# Substitutions in a minibinder against a VOC family protein

The target is a VOC family protein from Microbacteriaceae.

Target sequence: MRCHRAPTVLGSGQSEERDPLPVRTESQLGEPCWIDLETRDPARSIAFYGAFLGWRAVDTGADSGRYTMFFHGDAAVAGLTIQDPSGGNRDFWTTFLASDNVDETVQAANAAGATVFAPPQTIGDQGRLAVLTDPAGAAVGIWEAGFFAGFGADNEIGTPVWHELITRDFPAAIAFYEQVFGWTPIPLSDTTDFRYSTFGHDESMTGGVCNADAMLPEGVPSHWQVYIGVANVRAAAARVPELGGTVLREPWDSDFGTFAQIADATGAAFLLGQVQPEVS

Starting binder sequence: MSRRERIRELLKRFLDKAEEIAAKFDTEDKDRKILALLIALGRWFYRMGVLSREAVLMYLRKFKEVVSKSKDPEIRERITRLAEELERKI

Predicted starting complex, target first:
Amino acid sequence: MRCHRAPTVLGSGQSEERDPLPVRTESQLGEPCWIDLETRDPARSIAFYGAFLGWRAVDTGADSGRYTMFFHGDAAVAGLTIQDPSGGNRDFWTTFLASDNVDETVQAANAAGATVFAPPQTIGDQGRLAVLTDPAGAAVGIWEAGFFAGFGADNEIGTPVWHELITRDFPAAIAFYEQVFGWTPIPLSDTTDFRYSTFGHDESMTGGVCNADAMLPEGVPSHWQVYIGVANVRAAAARVPELGGTVLREPWDSDFGTFAQIADATGAAFLLGQVQPEVS
Amino acid sequence: MSRRERIRELLKRFLDKAEEIAAKFDTEDKDRKILALLIALGRWFYRMGVLSREAVLMYLRKFKEVVSKSKDPEIRERITRLAEELERKI
């Protein structure tokens, strides 16, 4: 059993009380356990998420001071890594799935048709990571927890609420994540217009896989995307341009909720999902 | 009460009762694990406001389809009855 409940790792042992947000303490194999923003302009990224979501940025000192954590209240909700300005065309979010042994997971993934982009590497005493693309080309990270286990909170306003794989090869994706990550997908819909399976762990439902080959523009690869919960999607989306971001897809209502797609001030894309308040 | 608010209340009651039934089974039981995932999906619908009649009916149809394959008659009978009660009210 991994241990990942350590408020003292935040460097703020002065605080006696914390935000009442639910605290997530453990992750299962294949469960989305972390998201990380790779940015060429960390100051601008920090300013955007601080103003937009109330996220507080803390330089953890990890990786020689190049790693920042975002907090919602006292709960860690995302990381921020400085990317080489010459290395990429835009900033992006990466979804990380939990593993008990990143070396074994990468070996299994490679045997199942994945391509390893970043081989297993140790991050101090915090854990180990690797990055790969699944057989349909979607990039995804793998996190083996050491001291740091991932999200301190999720499924609340201001936190990640859904992790979604948009894939050009639905059967291959389902088979891969079942084989490598032990998923038990639940087919929600299997029609020509809407093929979607959900996945979860224990008593939590955390994400889905959508067949999007017919919907994705030519040349756009399979990819993971994250939904951040907000109280009012339309109001939140209206603030995005004022903060230097872009509304990529205007708010829409669907049978499955109210959503919008945005890019932050440095061009990293994510989605908004409207979260309903608890009813007593 | 709006239709959406009524569906939300009914869905919550369905999920609470389904969870009570599931809790009576061994945590390692395969039917319990699948039921827990279906309940978790419904909890997500509730939290995200996925409350259109069509979405909830699709969820309940999938729920009943999976439950009908259970070898435990209590799971089949009780959960199907709960799902059908909700279907009639929405």
């Amino acid at each position: 059993m991994r241990c990942h409940r350590a408020p003292t790792v935040l460097g703020s042992g002065q605080s006696e009380e914390r935000d009442p947000l639910p605290v997530r303490t453990e992750s299962q194999l294949g469960e989305p356990c972390w998201i990380d923003l790779e940015t060429r302009d960390p100051a601008r990224s920090i300013a955007f998420y601080g103003a937009f979501l109330g996220w507080r940025a803390v330089d953890t000192g990890a990786d020689s001071g190049r790693y920042t954590m975002f907090f919602h209240g006292d709960a860690a909700v995302a990381g921020l890594t400085i990317q080489d300005p010459s290395g990429g065309n835009r900033d992006f979010w990466t979804t990380f799935l939990a593993s008990d042994n990143v070396d074994e997971t990468v070996q299994a993934a490679n045997a199942a048709g994945a391509t390893v982009f970043a081989p297993p590497q140790t991050i101090g005493d915090q854990g180990r990571l690797a990055v790969l693309t699944d057989p349909a080309g979607a990039a995804v990270g793998i996190w083996e927890a050491g001291f740091f286990a991932g999200f301190g909170a999720d499924n609340e306003i201001g936190t990640p609420v859904w992790h979604e794989l948009i894939t050009r090869d639905f059967p291959a994706a389902i088979a891969f994540y079942e084989q490598v990550f032990g998923w038990t997908p639940i087919p929600l819909s299997d029609t020509t217009d809407f093929r979607y399976s959900t996945f979860g762990h224990d008593e939590s439902m955390t994400g889905g896989v959508c067949n999007a080959d017919a919907m994705l523009p030519e040349g756009v690869p399979s990819h993971w995307q994250v939904y951040i919960g907000v109280a009012n999607v339309r109001a939140a989306a209206a603030r995005v341009p004022e903060l230097g971001g872009t509304v990529l897809r205007e708010p829409w209502d669907s049978d499955f909720g109210t959503f919008a797609q945005i890019a932050d001030a440095t061009g990293a894309a994510f989605l908004l999902g409207q979260v309903q308040p608890e009813v007593s | 009460m709006s239709r959406r608010e009524r569906i939300r209340e009914l869905l919550k009651r369905f999920l609470d009762k389904a969870e009570e039934i599931a809790a009576k089974f061994d945590t390692e039981d395969k039917d319990r694990k699948i039921l827990a995932l279906l309940i978790a999906l419904g909890r997500w619908f509730y939290r995200m406001g996925v409350l259109s009649r069509e979405a909830v009916l699709m969820y309940l149809r999938k729920f009943k389809e999976v439950v009908s394959k259970s070898k435990d008659p209590e799971i089949r009978e009780r959960i199907t009855r709960l799902a059908e009660e909700l279907e009639r009210k929405i």

All structures and binding outcomes here are computed predictions, with no experimental measurements behind them.

## Round 1: p.Val50Gln

With p.Val50Gln included, the binder is predicted to outbind the starting design. In the loop after binder helix 2, Val50 rests against target Phe256, whereas Gln50 lies against Gly257. Binder Leu51 takes up contact with Phe256, so a better-seated loop may explain the gain. This design becomes the incumbent.

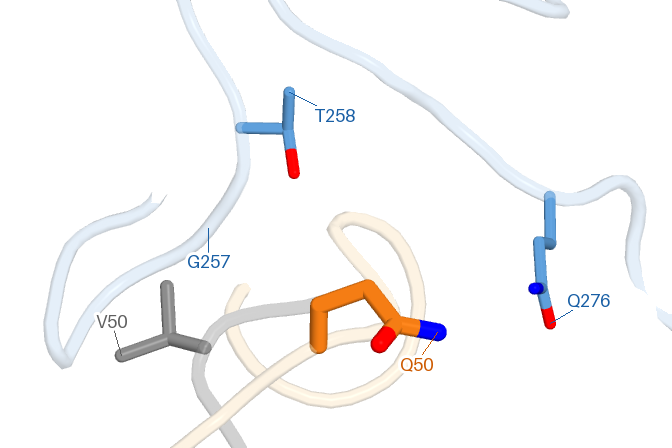
Binder p.Val50Gln near target Gly257, Thr258 and Gln276, with the old binder overlaid on the new pose (old side chain gray, new orange, target blue). In every panel, a dashed line is a polar contact in that particular model; some don't hold up in repeat predictions, and the text doesn't count them.

## Round 2: p.Ile34Leu + p.Ala40Gln + p.Lys62Ala

Checked in silico, p.Ile34Leu + p.Ala40Gln + p.Lys62Ala looks like an upgrade. On helix 2, Leu34 gains a light contact with target Thr184, while Gln40 exchanges alanine's packing on Glu203 and Ser204 for glancing contacts with Glu203 and Met205. On helix 3, Lys62 only grazes target Ile186 and Pro187, but Ala62 settles against Leu188. Their contributions cannot be separated, and all three are retained.

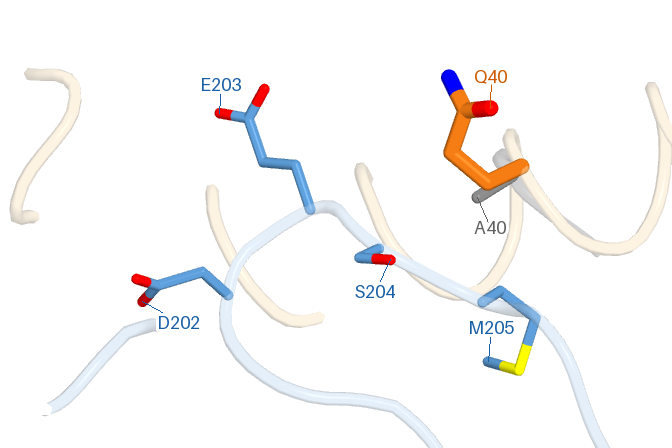
Binder p.Ala40Gln near target Asp202, Glu203, Ser204 and Met205.

## Round 3: p.Arg4Ala + p.Lys12Met + p.Leu34Ala

According to the prediction, p.Arg4Ala + p.Lys12Met + p.Leu34Ala makes the binder worse at holding the target. The alanines give up light contacts with target Ser254 and Thr184, respectively, and position 12 on helix 1 makes no steady contact either way. Such small losses do not clearly explain the decline. The incumbent stands.

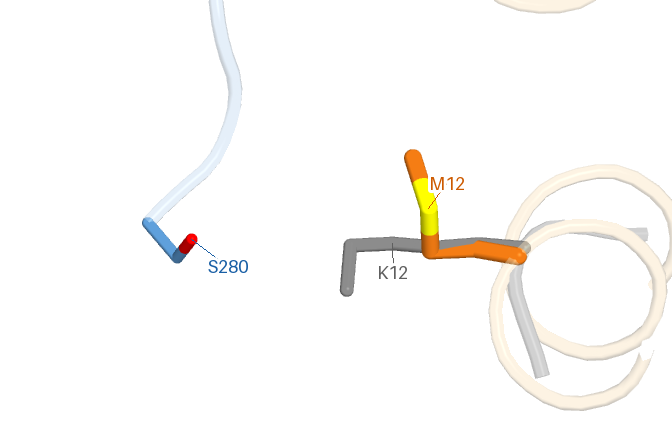
Binder p.Lys12Met with target Ser280.

## Round 4: p.Lys33His + p.Leu38Glu

It seems that p.Lys33His + p.Leu38Glu is inconsequential for predicted binding. On helix 2, the mostly neutral histidine loses lysine's salt bridge to target Asp202, while Glu38 still meets Ile186 as leucine does. Binder Leu34 gains packing on Ile186, which may compensate. Neither substitution is kept.

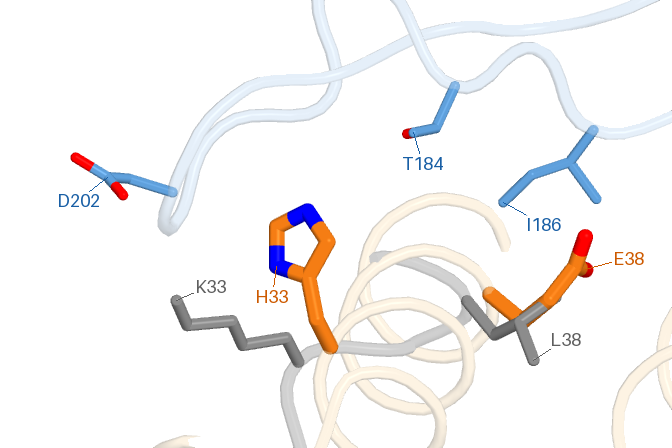
Binder p.Lys33His + p.Leu38Glu near target Thr184, Ile186 and Asp202.

## Round 5: p.Arg47Gly

Carrying p.Arg47Gly, the binder is expected to underperform the incumbent. The backbone hydrogen bond to target Gln276 survives, but a hydrogen bond to the Asn155 backbone and a salt bridge to Glu278 disappear. These losses probably account for the decline, and glycine may also loosen the end of helix 2. Arg47 stays.

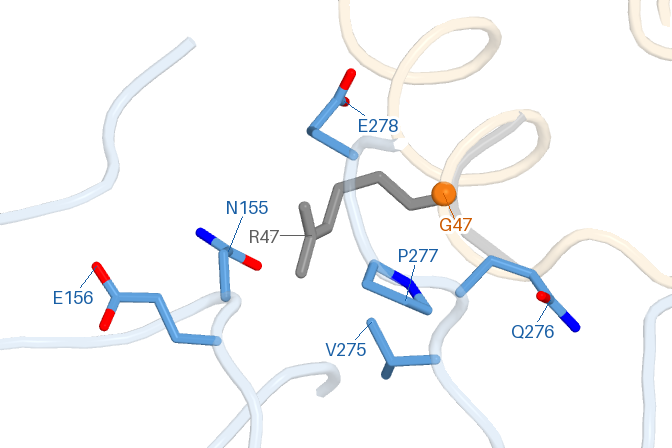
Binder p.Arg47Gly near target Asn155, Gln276 and Glu278.

## Round 6: p.Leu37Asn

In silico, p.Leu37Asn looks like a wash. Leucine on helix 2 covers target Thr184, Ile186, Gly200 and Met205. Asparagine keeps Met205 and turns to Asp202, hydrogen-bonding to its backbone. The polar bond apparently offsets the lost packing, and the incumbent is unchanged.

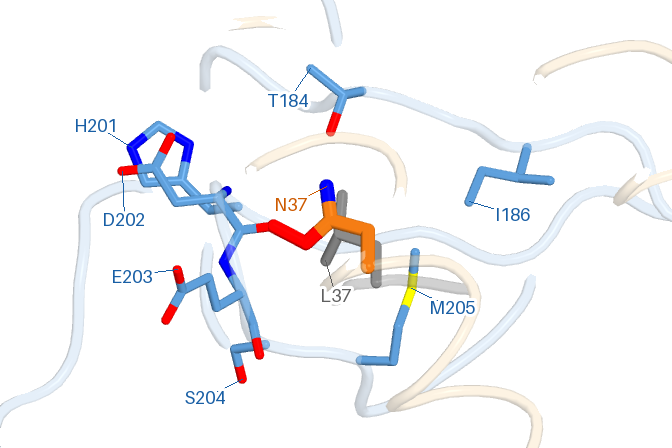
Binder p.Leu37Asn near target Thr184, Ile186, Asp202 and Met205.

## Round 7: p.Arg8Gln + p.Leu37Val + p.Leu41Gln

The prediction for p.Arg8Gln + p.Leu37Val + p.Leu41Gln is a weaker hold on the target. Gln8 on helix 1 loses arginine's hydrogen bond to the target Pro277 backbone. The shorter Val37 gains Asp202 but leaves Thr184 and Met205. Gln41 on helix 2 adds a hydrogen bond to Thr198, yet puts a polar amide in largely hydrophobic surroundings. Any of these could be responsible, and none is retained.

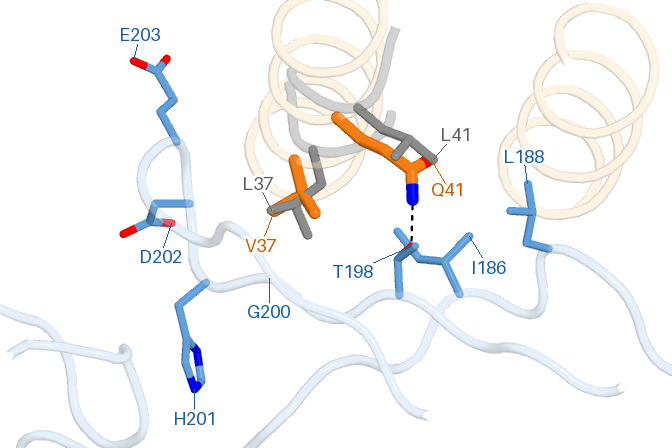
Binder p.Leu37Val + p.Leu41Gln near target Ile186, Thr198, Gly200 and Asp202.

## Round 8: p.Leu37Met + p.Glu54Ser

Placed in the incumbent, p.Leu37Met + p.Glu54Ser seems favorable to predicted binding. The flexible Met37 covers the same target residues as leucine. On helix 3, Ser54 removes a negative charge beside target Asp255 and contacts it only lightly. Relief of repulsion is a plausible cause, although neither substitution is tested alone. Both are carried forward.

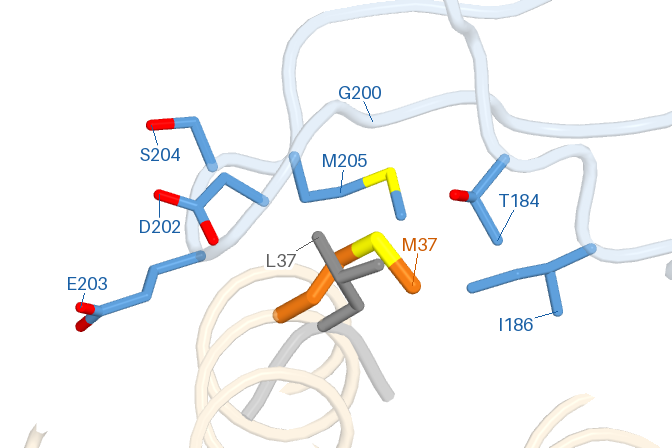
Binder p.Leu37Met near target Thr184, Ile186, Gly200 and Met205.

## Round 9: p.Tyr46His

With p.Tyr46His, the binder is predicted to track the incumbent closely. Tyrosine on helix 2 brushes target Val279, and histidine brushes Gln276 instead. Neither ring appears to contribute much, and Tyr46 remains.

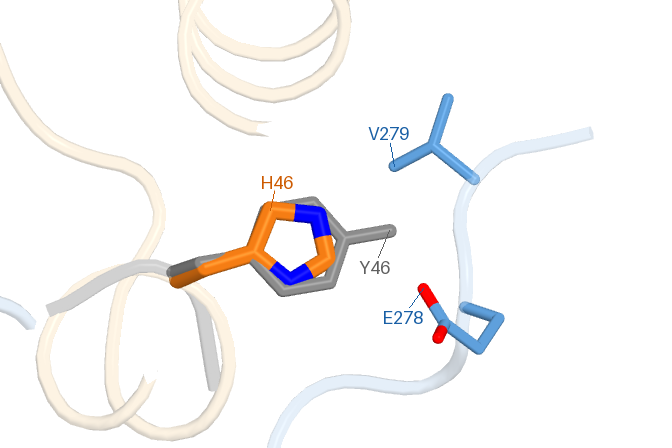
Binder p.Tyr46His near target Glu278 and Val279.

## Round 10: p.Leu51Val + p.Ala55Lys

Evaluated in silico, p.Leu51Val + p.Ala55Lys looks like a large downgrade. Val51 loses the loop leucine's light contacts with target Asp255 and Phe256. Lys55 on helix 3 meets both residues, as alanine does, but forms no salt bridge with the aspartate. Binder Met58 also leaves target Phe194, suggesting that the bulkier lysine or the altered loop unseats the helix. The pair is discarded.

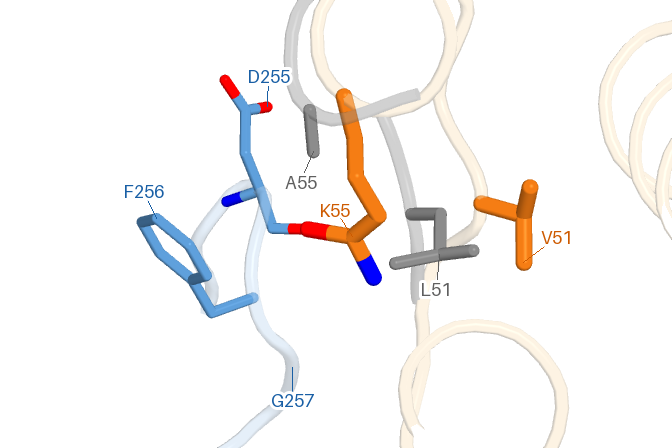
Binder p.Leu51Val + p.Ala55Lys near target Asp255, Phe256 and Gly257.

## Round 11: p.Ala23Ser + p.Met37Asn + p.Leu86Lys

According to the model, p.Ala23Ser + p.Met37Asn + p.Leu86Lys makes the binder far worse at holding the target. Asn37 replaces methionine's packing with glancing contacts, and binder Lys33 loses its salt bridge to target Asp202. Positions 23 and 86, on helices 1 and 4, have no steady target contact. Since asparagine is tolerated in round 6, their polar replacements may be disturbing the binder's own fold. The incumbent stands.

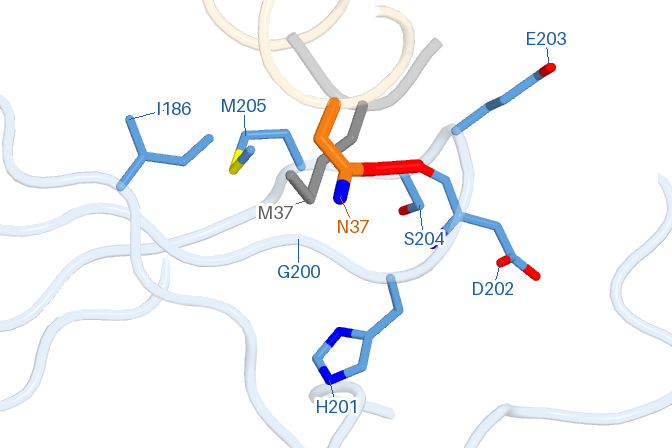
Binder p.Met37Asn near target Ile186 and the stretch from Gly200 to Met205.

## Round 12: p.Met37Asn + p.Tyr46His + p.Gln50Val

The combination p.Met37Asn + p.Tyr46His + p.Gln50Val seems unfavorable to predicted binding. Asn37 hydrogen-bonds to the target Asp202 backbone but abandons methionine's packing, and the Lys33 salt bridge is again lost. His46 has no steady contact, while Val50 trades glutamine's light loop contacts for Phe256. Histidine alone is neutral and valine trails glutamine in round 1, which points toward positions 50 and 37. None is kept.

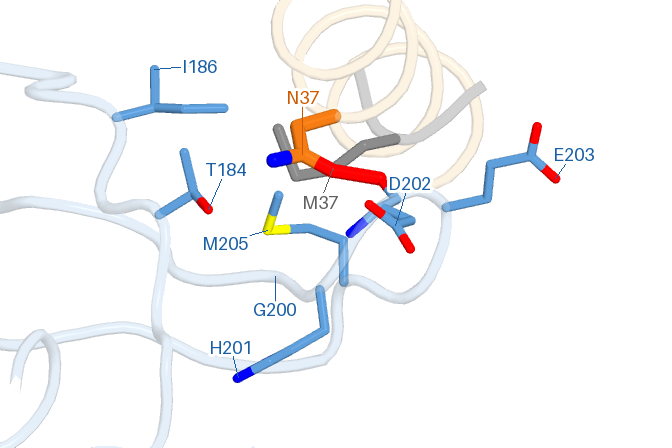
Binder p.Met37Asn near target Thr184, Ile186, Asp202 and Met205.

## Round 13: p.Thr27Ile + p.Gln50Ala

With p.Thr27Ile + p.Gln50Ala, the binder is expected to outbind the incumbent by a wide margin. Position 27, in the loop before helix 2, skims target Glu203 either way. Ala50 sits against Phe256, where glutamine only grazes the surrounding loop. Binder Gln40 and Arg47 gain hydrogen bonds to the Glu203 backbone and Asn155, respectively. A small residue at 50 may let helix 2 seat better, though Ile27 could contribute. Both enter the incumbent.

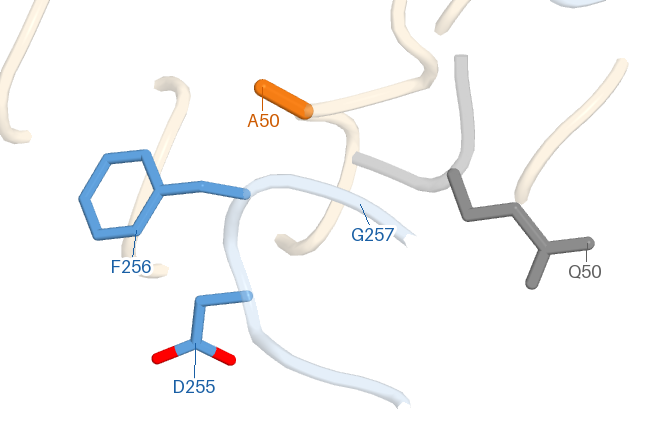
Binder p.Gln50Ala near target Asp255, Phe256 and Gly257, with the old binder overlaid on the new pose.

## Round 14: p.Leu41Ala + p.Leu51Met + p.Tyr59Ile

Checked in silico, p.Leu41Ala + p.Leu51Met + p.Tyr59Ile looks like a severe downgrade. Ala41 keeps target Met205 but no longer reaches Thr198. Met51 and, on helix 3, Ile59 preserve light contacts with Asp255 and Leu188, respectively. Binder Arg47 also loses contacts with Asn155. A cavity at position 41 is a plausible but unisolated cause, and the set is dropped.

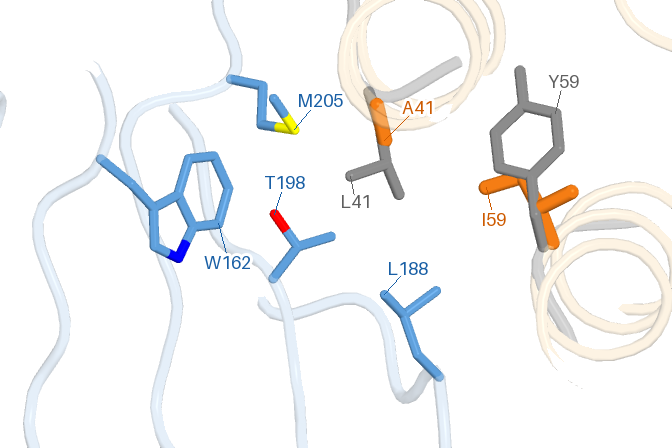
Binder p.Leu41Ala + p.Tyr59Ile near target Trp162, Leu188, Thr198 and Met205.

## Round 15: p.Arg8Lys + p.Met37Gln + p.Trp44Phe

By the prediction, p.Arg8Lys + p.Met37Gln + p.Trp44Phe weakens the binder's hold. Lys8 keeps the hydrogen bond to target Pro277 but loses Gln276. Gln37 trades Thr184 and Ile186 for Glu203 and a bond to the Asp202 backbone. Phe44 on helix 2 still meets Trp162, but lacks the indole NH that bonds to the Val161 backbone. The cost may be shared, and the incumbent stands.

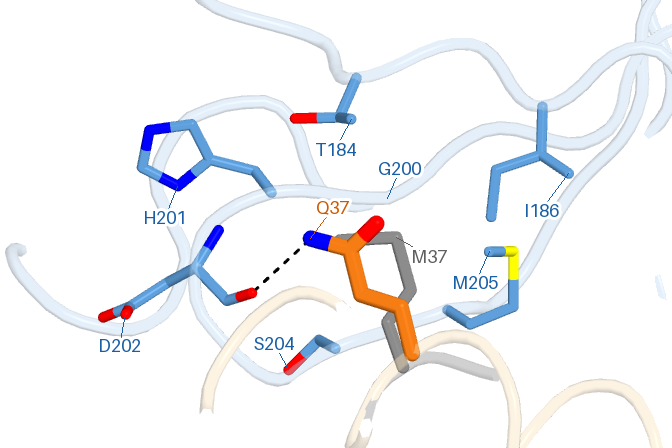
Binder p.Met37Gln near target Thr184, Ile186, Gly200, Asp202 and Met205.

## Round 16: p.Ala50Leu + p.Val66Thr

It seems that p.Ala50Leu + p.Val66Thr is strongly unfavorable to predicted binding. Leu50 still meets target Phe256, but binder Phe45 loses that ring and Arg47 loses a hydrogen bond to Asn155. Thr66 on helix 3 grazes Ile186 as valine does. Leucine may crowd the site, although the polar threonine could also matter. Neither is retained.

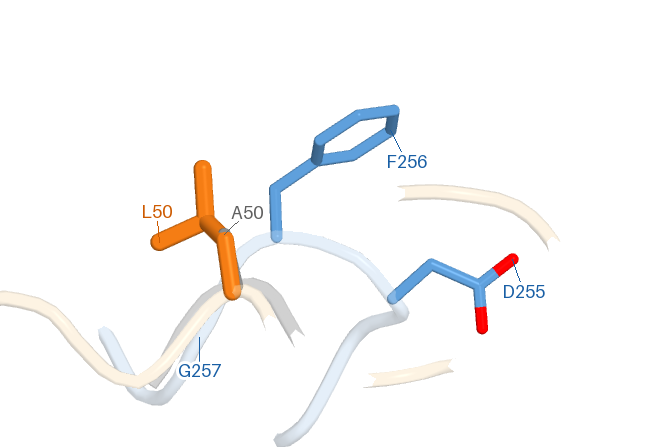
Binder p.Ala50Leu near target Asp255, Phe256 and Gly257.

## Round 17: p.Gln40Tyr + p.Gly49Gln

With p.Gln40Tyr + p.Gly49Gln, the binder is predicted to underperform the incumbent. Tyr40 bonds to target Asn155 and lies along Ser204 to Thr206, but forfeits glutamine's hydrogen bonds to the Glu203 and Met205 backbones. Gln49 packs against Gln276, replacing a loop glycine whose flexibility may help the turn. Binder Arg8 and Arg47 also lose hydrogen bonds, so the new packing apparently fails to compensate. The pair is discarded.

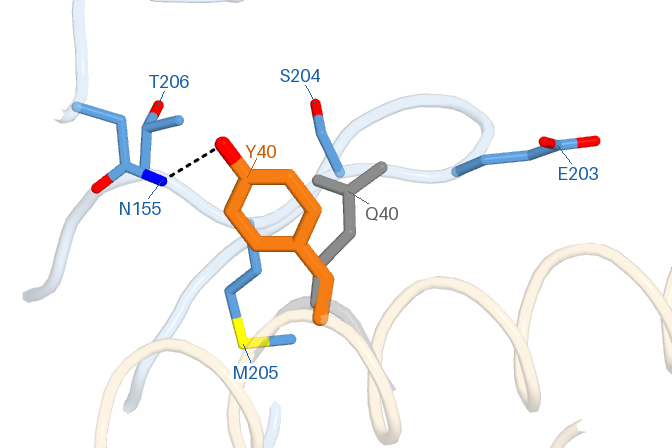
Binder p.Gln40Tyr near target Asn155, Glu203, Ser204, Met205 and Thr206.

## Final design and target preferences

The best design comes from round 13 and carries p.Thr27Ile + p.Ile34Leu + p.Leu37Met + p.Ala40Gln + p.Val50Ala + p.Glu54Ser + p.Lys62Ala. It is predicted to bind far better than the starting design, with a confidently modelled interface.

Final binder sequence: MSRRERIRELLKRFLDKAEEIAAKFDIEDKDRKLLAMLIQLGRWFYRMGALSRSAVLMYLRAFKEVVSKSKDPEIRERITRLAEELERKI

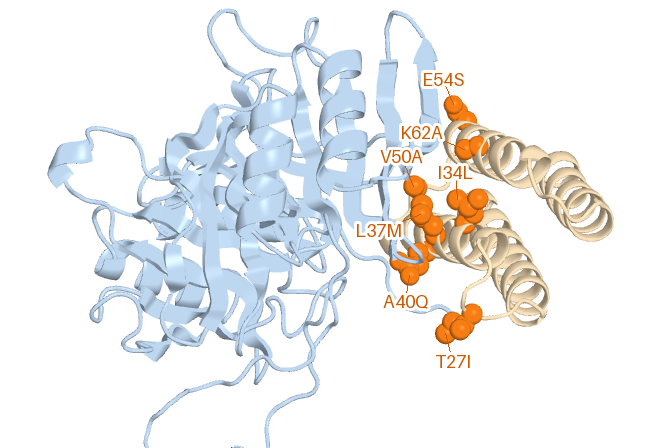
The final complex, with the target pale blue, the binder pale orange and side chains differing from the start as orange spheres.

The predictions favor a largely hydrophobic face on binder helix 2. Met37 covers target Thr184, Ile186, Gly200 and Met205, Leu41 reaches Thr198, and Trp44 packs on Trp162 while bonding to the Val161 backbone. Phe45, Met48 and helix 3's Met58 complete the nonpolar surface, though they are never varied.

Around this face, the predictions favor long hydrogen-bond donors: binder Arg47 for target Asn155, Arg8 for the Pro277 backbone, and Gln40 for the Glu203 and Met205 backbones. Beside target Asp255 and Phe256, they favor small, uncharged residues at binder positions 50, 54 and 55. Positions 33, 38 and 46 tolerate the replacements tested.

The predictions argue against removing the Arg47 side chain. Less certainly, because the substitutions come in groups, they also disfavor shrinking Leu41 or making it polar, valine or leucine at 50, lysine at 55, and an acidic residue facing target Asp255.